# Editing a minibinder against an SGNH hydrolase-type esterase

The serine that gives the SGNH family its first letter lay within the site covered by this 78-residue helical minibinder. The target was an SGNH hydrolase-type esterase domain-containing protein from Polyangiaceae. All structures, and the direction of every change in binding, were computed and never checked by measurement.

Target sequence: MSRPASWLLASTLITSACSANRTETGPSPDVLEPPPVASVASTPASTPTAAAAPTENASASPTTRASAALEGIGAPGNDARDAGLPAPDGGTDAGDAGIATSGKVYVVAAIGDSLTDARSHGGGFLDELKRRCPESRFDNQGKGGNMVNQMRRRFARDVLGEEGGPERPAYTHLIVFGGVNDLYSDKTAFRSVPKISADLAAMYAAGRARGMRIVALTVAPWGGFSSYFTDARGQTTRQLNDWIRGRKAAGEVDHVIDAYALLSCGVPHRLCPDYTKPFMDGLHFGPRGHEVLGKALYEAVFSDCR

Starting binder: SEEEDAYLEMESRYLQMMAQLERDLLAMADGGFDPDDARELFENFRQRFEESFAGSSVDRQDFLENMQEQFDEFMENN

In silico complex, binder last:
């Protein structure tokens, strides 16, 4: 019993340019039903995410007090003549008033799964960012195997320092990198694209409510993970990634980094061969892939760092 | 490091076991789902995972939690 014709029709609609007939956004304002044309036909502006209230915005830590506590603010660039004017301590780094003379100190949290979790060889893209931005801070909140709903449930504790969590700095940015574990858990944990999207959107909104700028990553290629990957899961991966790609235009995130495109080599569902080493499982990309991803993040978001 | 290699090997074993658990749970749901049989199947997989790493110092708690989460979601929807 094959249904390939329905997917071919959806692909044809992709080339038609913006049509609203696939924009039935869902029964819930926070859950987007996957549009049949999520791959190309622009979803008209997703339903507003206003219903996804941040769970714990009542942090006792005042972010404005952190202006003097931002790490590296007191270490302006080495070019004292050009950046000799002291930067104000009013919650911005030393470089806000001076263009390019000392750069900015970023304080970044990254939430994710095993591709972020340092215990599983993840998070090398944060190491690359740290090499390029040695005075900035990149905190790793990856947890091996996490689906996005699991990331969302621990977000307040692990990223915001609420609910008995550890003390956290006032983060300037949040990197969100998840969804692959959901995509292969569609039959056992019922992780549909609308549910994954809703959980991602909740974290984007919660981070923004705390003053963070949001950096959303698409799901990396995983089609080489052949024990799990199917054509149907390839389609849901494309649907989710198209939704993520649209989040900046929808006003819900500040940056989208297309890890899917960056880590493929003309076979978009699979990692570039050079990025599969040394793990060779088609899911966990190696140091070269992390370097490429970290470089892209640096160039798009953090290129004026210290 | 050797610790990172061991953790990734544990994750690889976890993923292999979860793929088999998925196949067995879906087959059970097709053939007349019995919640007690599903719980027994899950516990057997959980115990086998624990036993595979009984002598390991590598922290497996995240994988055990993920395993339980997927099973709880399956039971809630069946």

In the starting model, E11 on the binder's first helix hydrogen-bonded to that serine, S114, and to target H284. The same helix ran past target H121, Y184, F225 and Y228. The binder's third helix stretched from target R119 and K143, across G144 and G145, to R153 and F190. Each round edited the best design so far, called the parent sequence.

## Round 1: L8M and F63Y

With L8M and F63Y, the design ranked better and became the parent sequence. On the first helix, M8 kept leucine's contacts with target H121, F279 and H284. On the third, F63 had only grazed target G144, whereas Y63 lay against G144 and G145. Glycines leave backbone exposed for a ring to cover, which may have helped, but neither edit was tested alone.

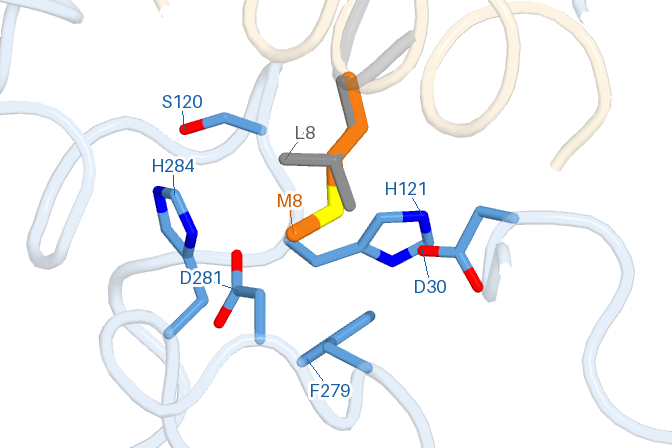
Binder L8M near target H121, F279 and H284, with the old side chain gray, the new one orange and target residues blue. These views use one predicted model apiece and draw its polar contacts as dashes; the text counts only contacts that most of the models share.

## Round 2: N77L

The predicted effect of N77L was negative, and the edit was dropped. Both asparagine and leucine, at the end of the third helix, rested against target F190. The contacts did not explain the decline, though this position may prefer a side chain with some polarity.

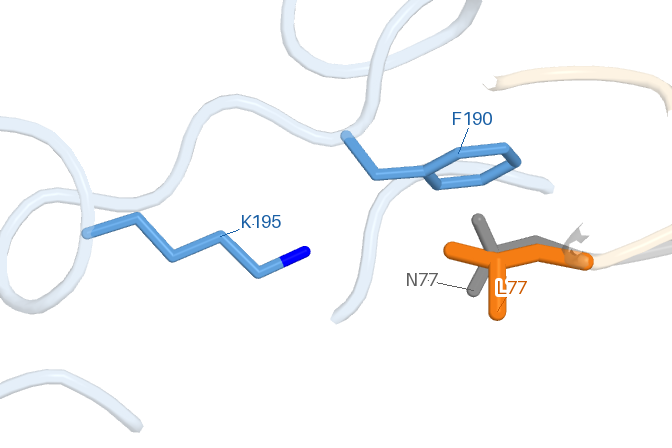
Binder N77L with target F190 and K195.

## Round 3: E22M and Q70T

Predicted affinity fell with E22M and Q70T, so neither was kept. M22 on the first helix still touched target T188 but lost glutamate's salt bridge to R233. On the third helix, the shorter T70 gave up glutamine's hydrogen bonds to target S185 and T188. Either loss could account for the result.

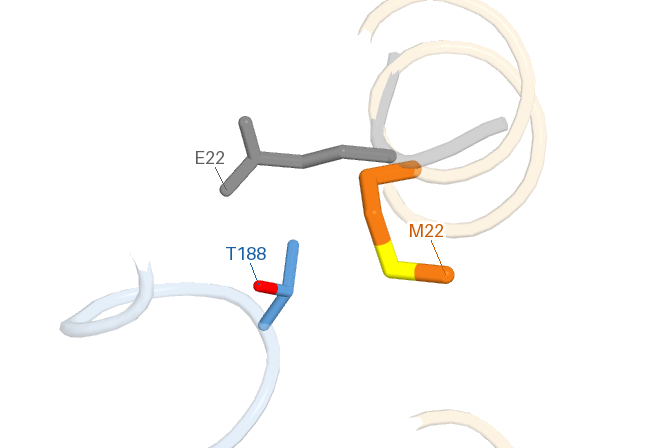
Binder E22M beside target T188.

## Round 4: L15H and Y63R

The pair L15H and Y63R ranked far worse and was discarded. In the parent sequence, L15 nestled among target Y184, F225 and Y228, while Y63 covered target G144 and G145. The variant could not be placed reliably, so its contacts were unknown. A polar group in the aromatic cluster or a charge over the glycines may have been costly.

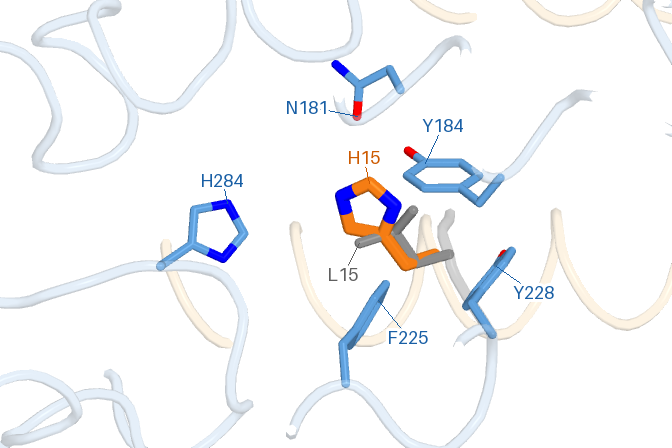
Binder L15H among target Y184, F225 and Y228.

## Round 5: D5N

D5N left predicted affinity about the same and was not adopted. Early in the first helix, aspartate's hydrogen bond to target H121 gave way to a glancing contact. Binder M8 also left target H284, while binder E11 gained a hydrogen bond to target S120. The lost contacts were perhaps minor, or offset by the new one.

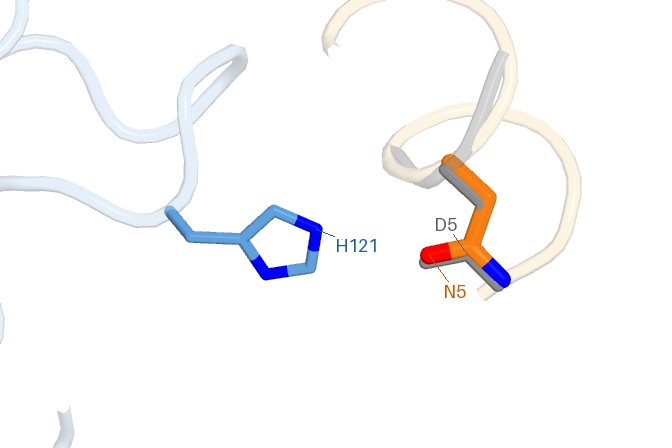
Binder D5N beside target H121.

## Round 6: N66H

N66H was predicted to impair binding and was set aside. From the middle of the third helix, asparagine had hydrogen-bonded to target Q150 and the backbone of G144 and G145. Histidine added contact with target M147 but lost the G144 bond, suggesting that a compact amide suited this loop better than a ring.

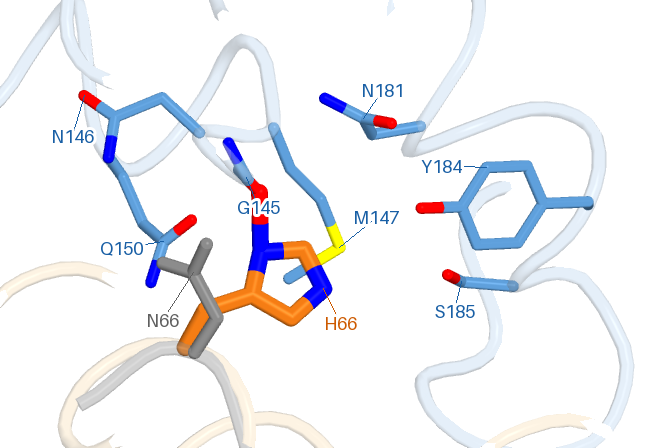
Binder N66H with target G145, M147 and Q150.

## Round 7: N78M

The predicted effect of N78M was roughly neutral, and the parent sequence stayed as it was. The binder's last residue had only brushed target F190, and methionine found no lasting partner. This terminal position probably contributed little.

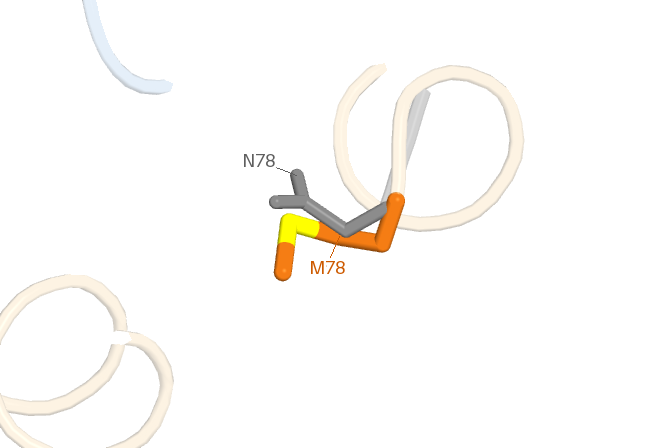
The binder edit N78M, with no target residue close enough to draw.

## Round 8: N77H

Predicted affinity rose with N77H, which joined the parent sequence. Histidine lay against target F190 as asparagine had, and binder E69 regained a contact with target Q150 that had been lost in round 1. Since leucine had ranked worse here, a flat, polar ring may suit F190 better than an aliphatic side chain does.

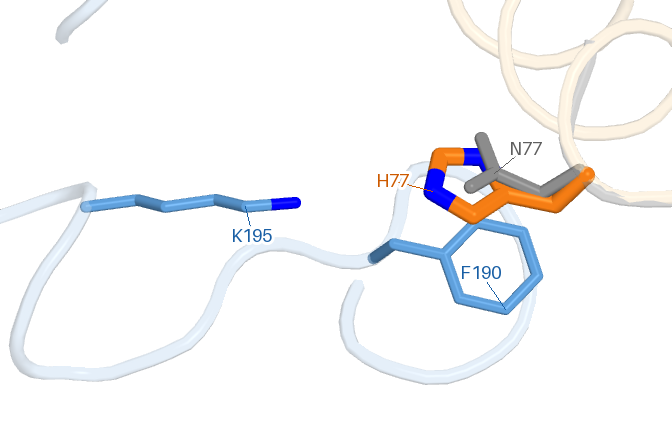
Binder N77H with target F190 and K195.

## Round 9: E40Q

E40Q ranked about level with the parent sequence and was not carried forward. Neither side chain at this second-helix position made steady contact with the target, which probably explains why removing the charge mattered little.

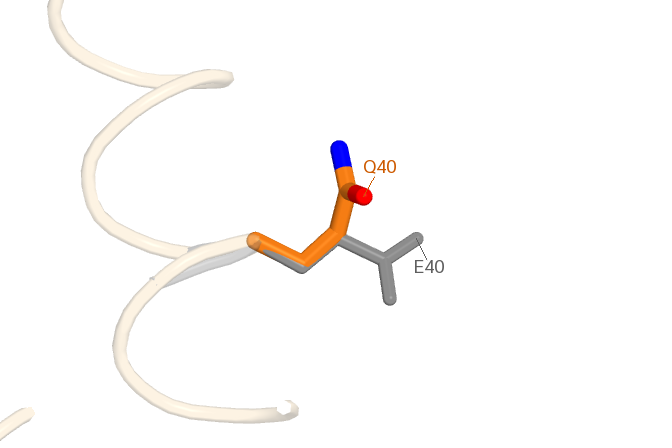
The binder edit E40Q, with no target residue within drawing range.

## Round 10: N66L

N66L had a negative predicted effect and was rejected. Leucine touched target G145 and Q150, but its side chain could not replace asparagine's hydrogen bonds to them or to G144. The binder also shifted, losing some first-helix contacts with target H121 and H284. Together with N66H, this suggested a need for both small size and hydrogen bonding.

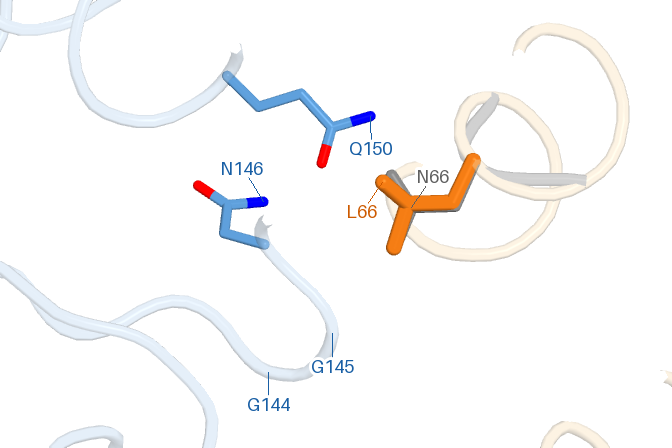
Binder N66L against target G144, G145 and Q150.

## Round 11: R48T

Predicted binding was essentially unchanged by R48T, so arginine stayed. From the second helix, R48 had leaned on target T15, outside the main site, and threonine made no steady contact. That peripheral interaction appeared dispensable.

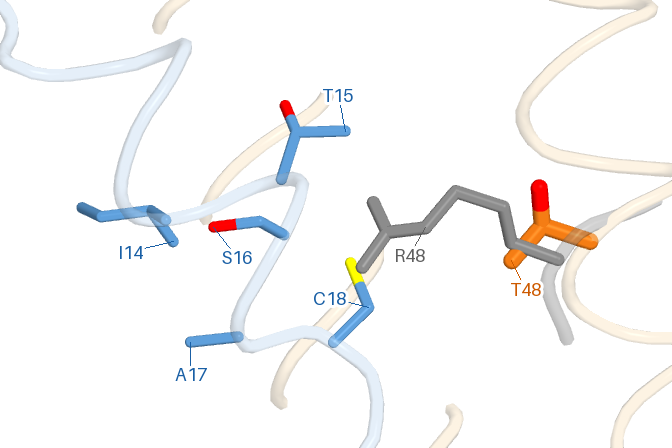
Binder R48T near target I14, T15 and S16.

## Round 12: D62G

D62G ranked worse and was not kept. On the third helix, aspartate had formed salt bridges with target R119 and K143, despite the like charge of target D117 nearby. Glycine lost these bridges, and binder N66 lost its bond to the target's G144 backbone. The attraction probably outweighed the repulsion, and glycine may also have loosened the helix.

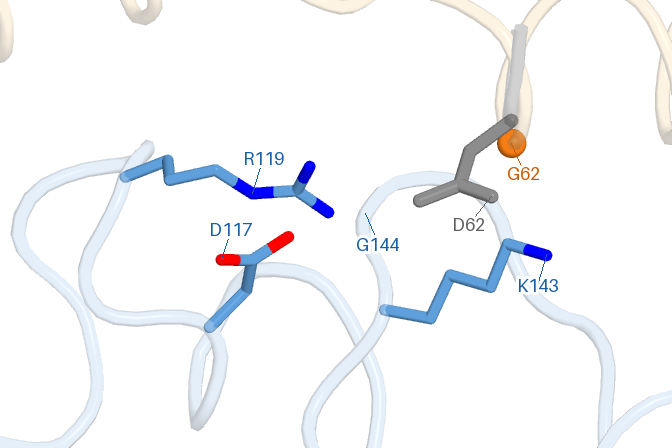
Binder D62G with target D117, R119, K143 and G144.

## Round 13: E69K

Predicted affinity fell sharply with E69K, and the edit was discarded. This third-helix glutamate had paired with target R153, hydrogen-bonded to N149 and touched M147 and Q150. The variant gave no dependable model of the complex, but placing a positive charge opposite R153 likely turned attraction into repulsion.

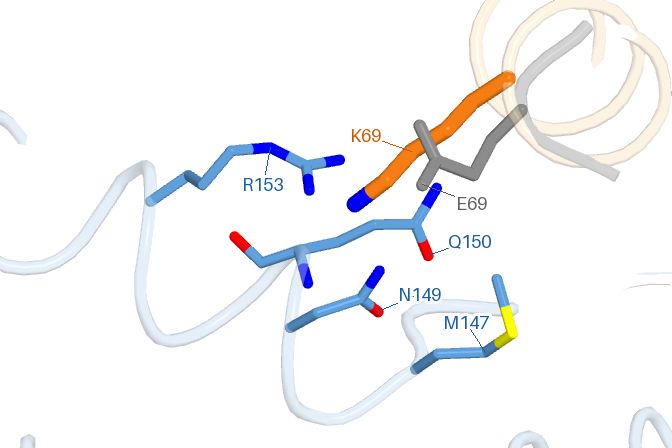
Binder E69K with target M147, N149, Q150 and R153.

## Round 14: A19Y

A19Y was predicted to improve binding and entered the parent sequence. On the first helix, tyrosine preserved alanine's packing and backbone hydrogen bond with target Y228 and also reached S227. Binder L15 picked up contact with target Y184. The larger side chain seemed to cover more of the loop without displacing existing interactions.

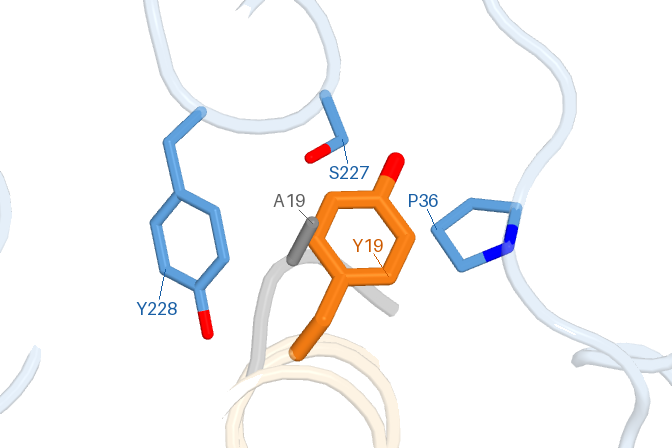
Binder A19Y beside target P36, S227 and Y228.

## Round 15: S1D and E69D

Together, S1D and E69D ranked worse, and both were dropped. D69 kept the salt bridge to target R153 and hydrogen-bonded to Q150, but no longer reached N149 or M147. At the binder's N terminus, D1 lost serine's faint contact with target H121, and binder E4 and D5 also lost their hold on it. Shorter reach at position 69 was a plausible cause, though it could not be separated from S1D.

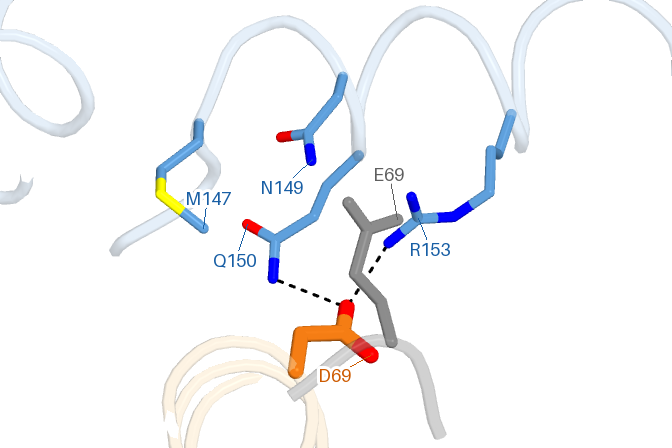
Binder E69D with target M147, N149, Q150 and R153.

## Round 16: S1D and Q61S

Combining S1D with Q61S lowered predicted affinity, leaving the parent sequence in place. Binder position 1 skimmed target H121 before and after, and position 61 on the third helix had no steady partner in either form. The contacts offered no explanation. S1D appeared in this decline and the previous one, but was never tried alone.

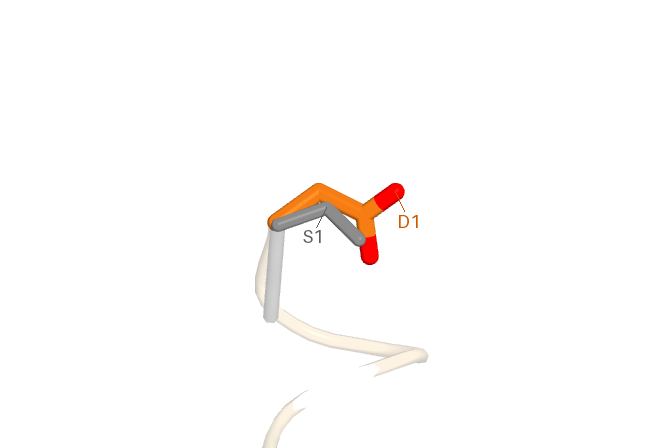
The binder edit S1D, with no target residue near enough to show.

## Round 17: D62E and E73R

The predicted effect of D62E with E73R was strongly negative, and neither was retained. On the third helix, D62 had bridged target R119 and K143, and E73 had rested on target A189. No reliable binding arrangement emerged for the variant. The longer acid may have fitted poorly, or the arginine may have been unwelcome on a face of the target already rich in positive charge.

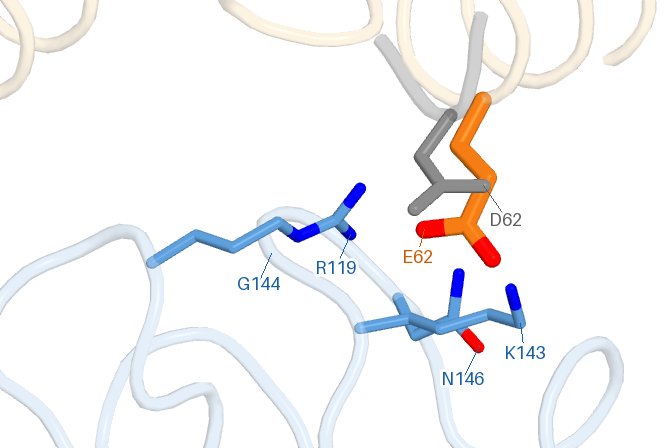
Binder D62E with target R119, K143, G144 and N146.

## The final design

The best design came from round 14 and carried L8M, A19Y, F63Y and N77H. It ranked far better than the start, with a confidently predicted interface.

Final binder: SEEEDAYMEMESRYLQMMYQLERDLLAMADGGFDPDDARELFENFRQRFEESFAGSSVDRQDYLENMQEQFDEFMEHN

In its model, binder Y63 also hydrogen-bonded to the backbone of target G145, and binder R13 formed a salt bridge with target D30. Binder N66 kept its bond to target G145, though those to G144 and Q150 were absent.

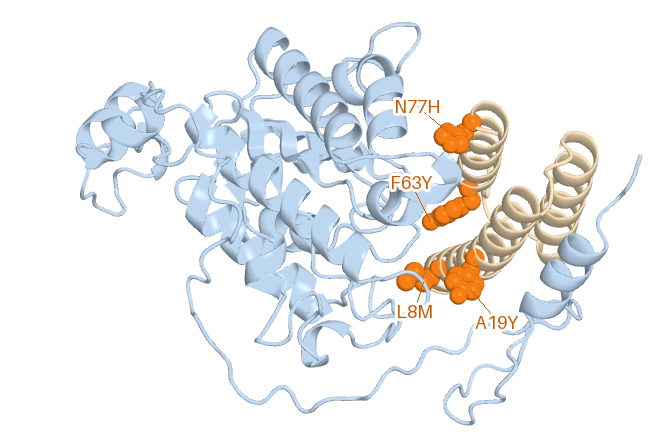
The final complex, with the target pale blue, the binder pale orange and side chains that differ from the start shown as orange spheres.

## What this target wants from a binder

On the binder's third helix, the predictions favored acids opposite the target's basic residues: D62 facing R119 and K143, and E69 facing R153. Between them, they favored a small amide, N66, hydrogen-bonding to the target's glycine loop. They also favored rings beside the target's aromatic residues, with binder Y19 against Y228 and binder H77 against F190. Single edits supported each of these preferences.

Paired edits gave less direct support for hydrophobic binder residues M8 and L15 among the target's aromatic side chains, Y63 over the glycines, acidic E22 near target R233, and Q70 reaching target S185 and T188. Binder E11 bonded to target S114 and H284 in both the starting and final models, but was never edited.

The predictions argued against reversing the charge at binder position 69, removing the side chain at 62, replacing the amide at 66 with histidine or leucine, and putting leucine at 77. The substitutions tried at 5, 40, 48 and 78 made little difference. Overall, they favored keeping the central polar contacts intact while adding rings at the edges of the site.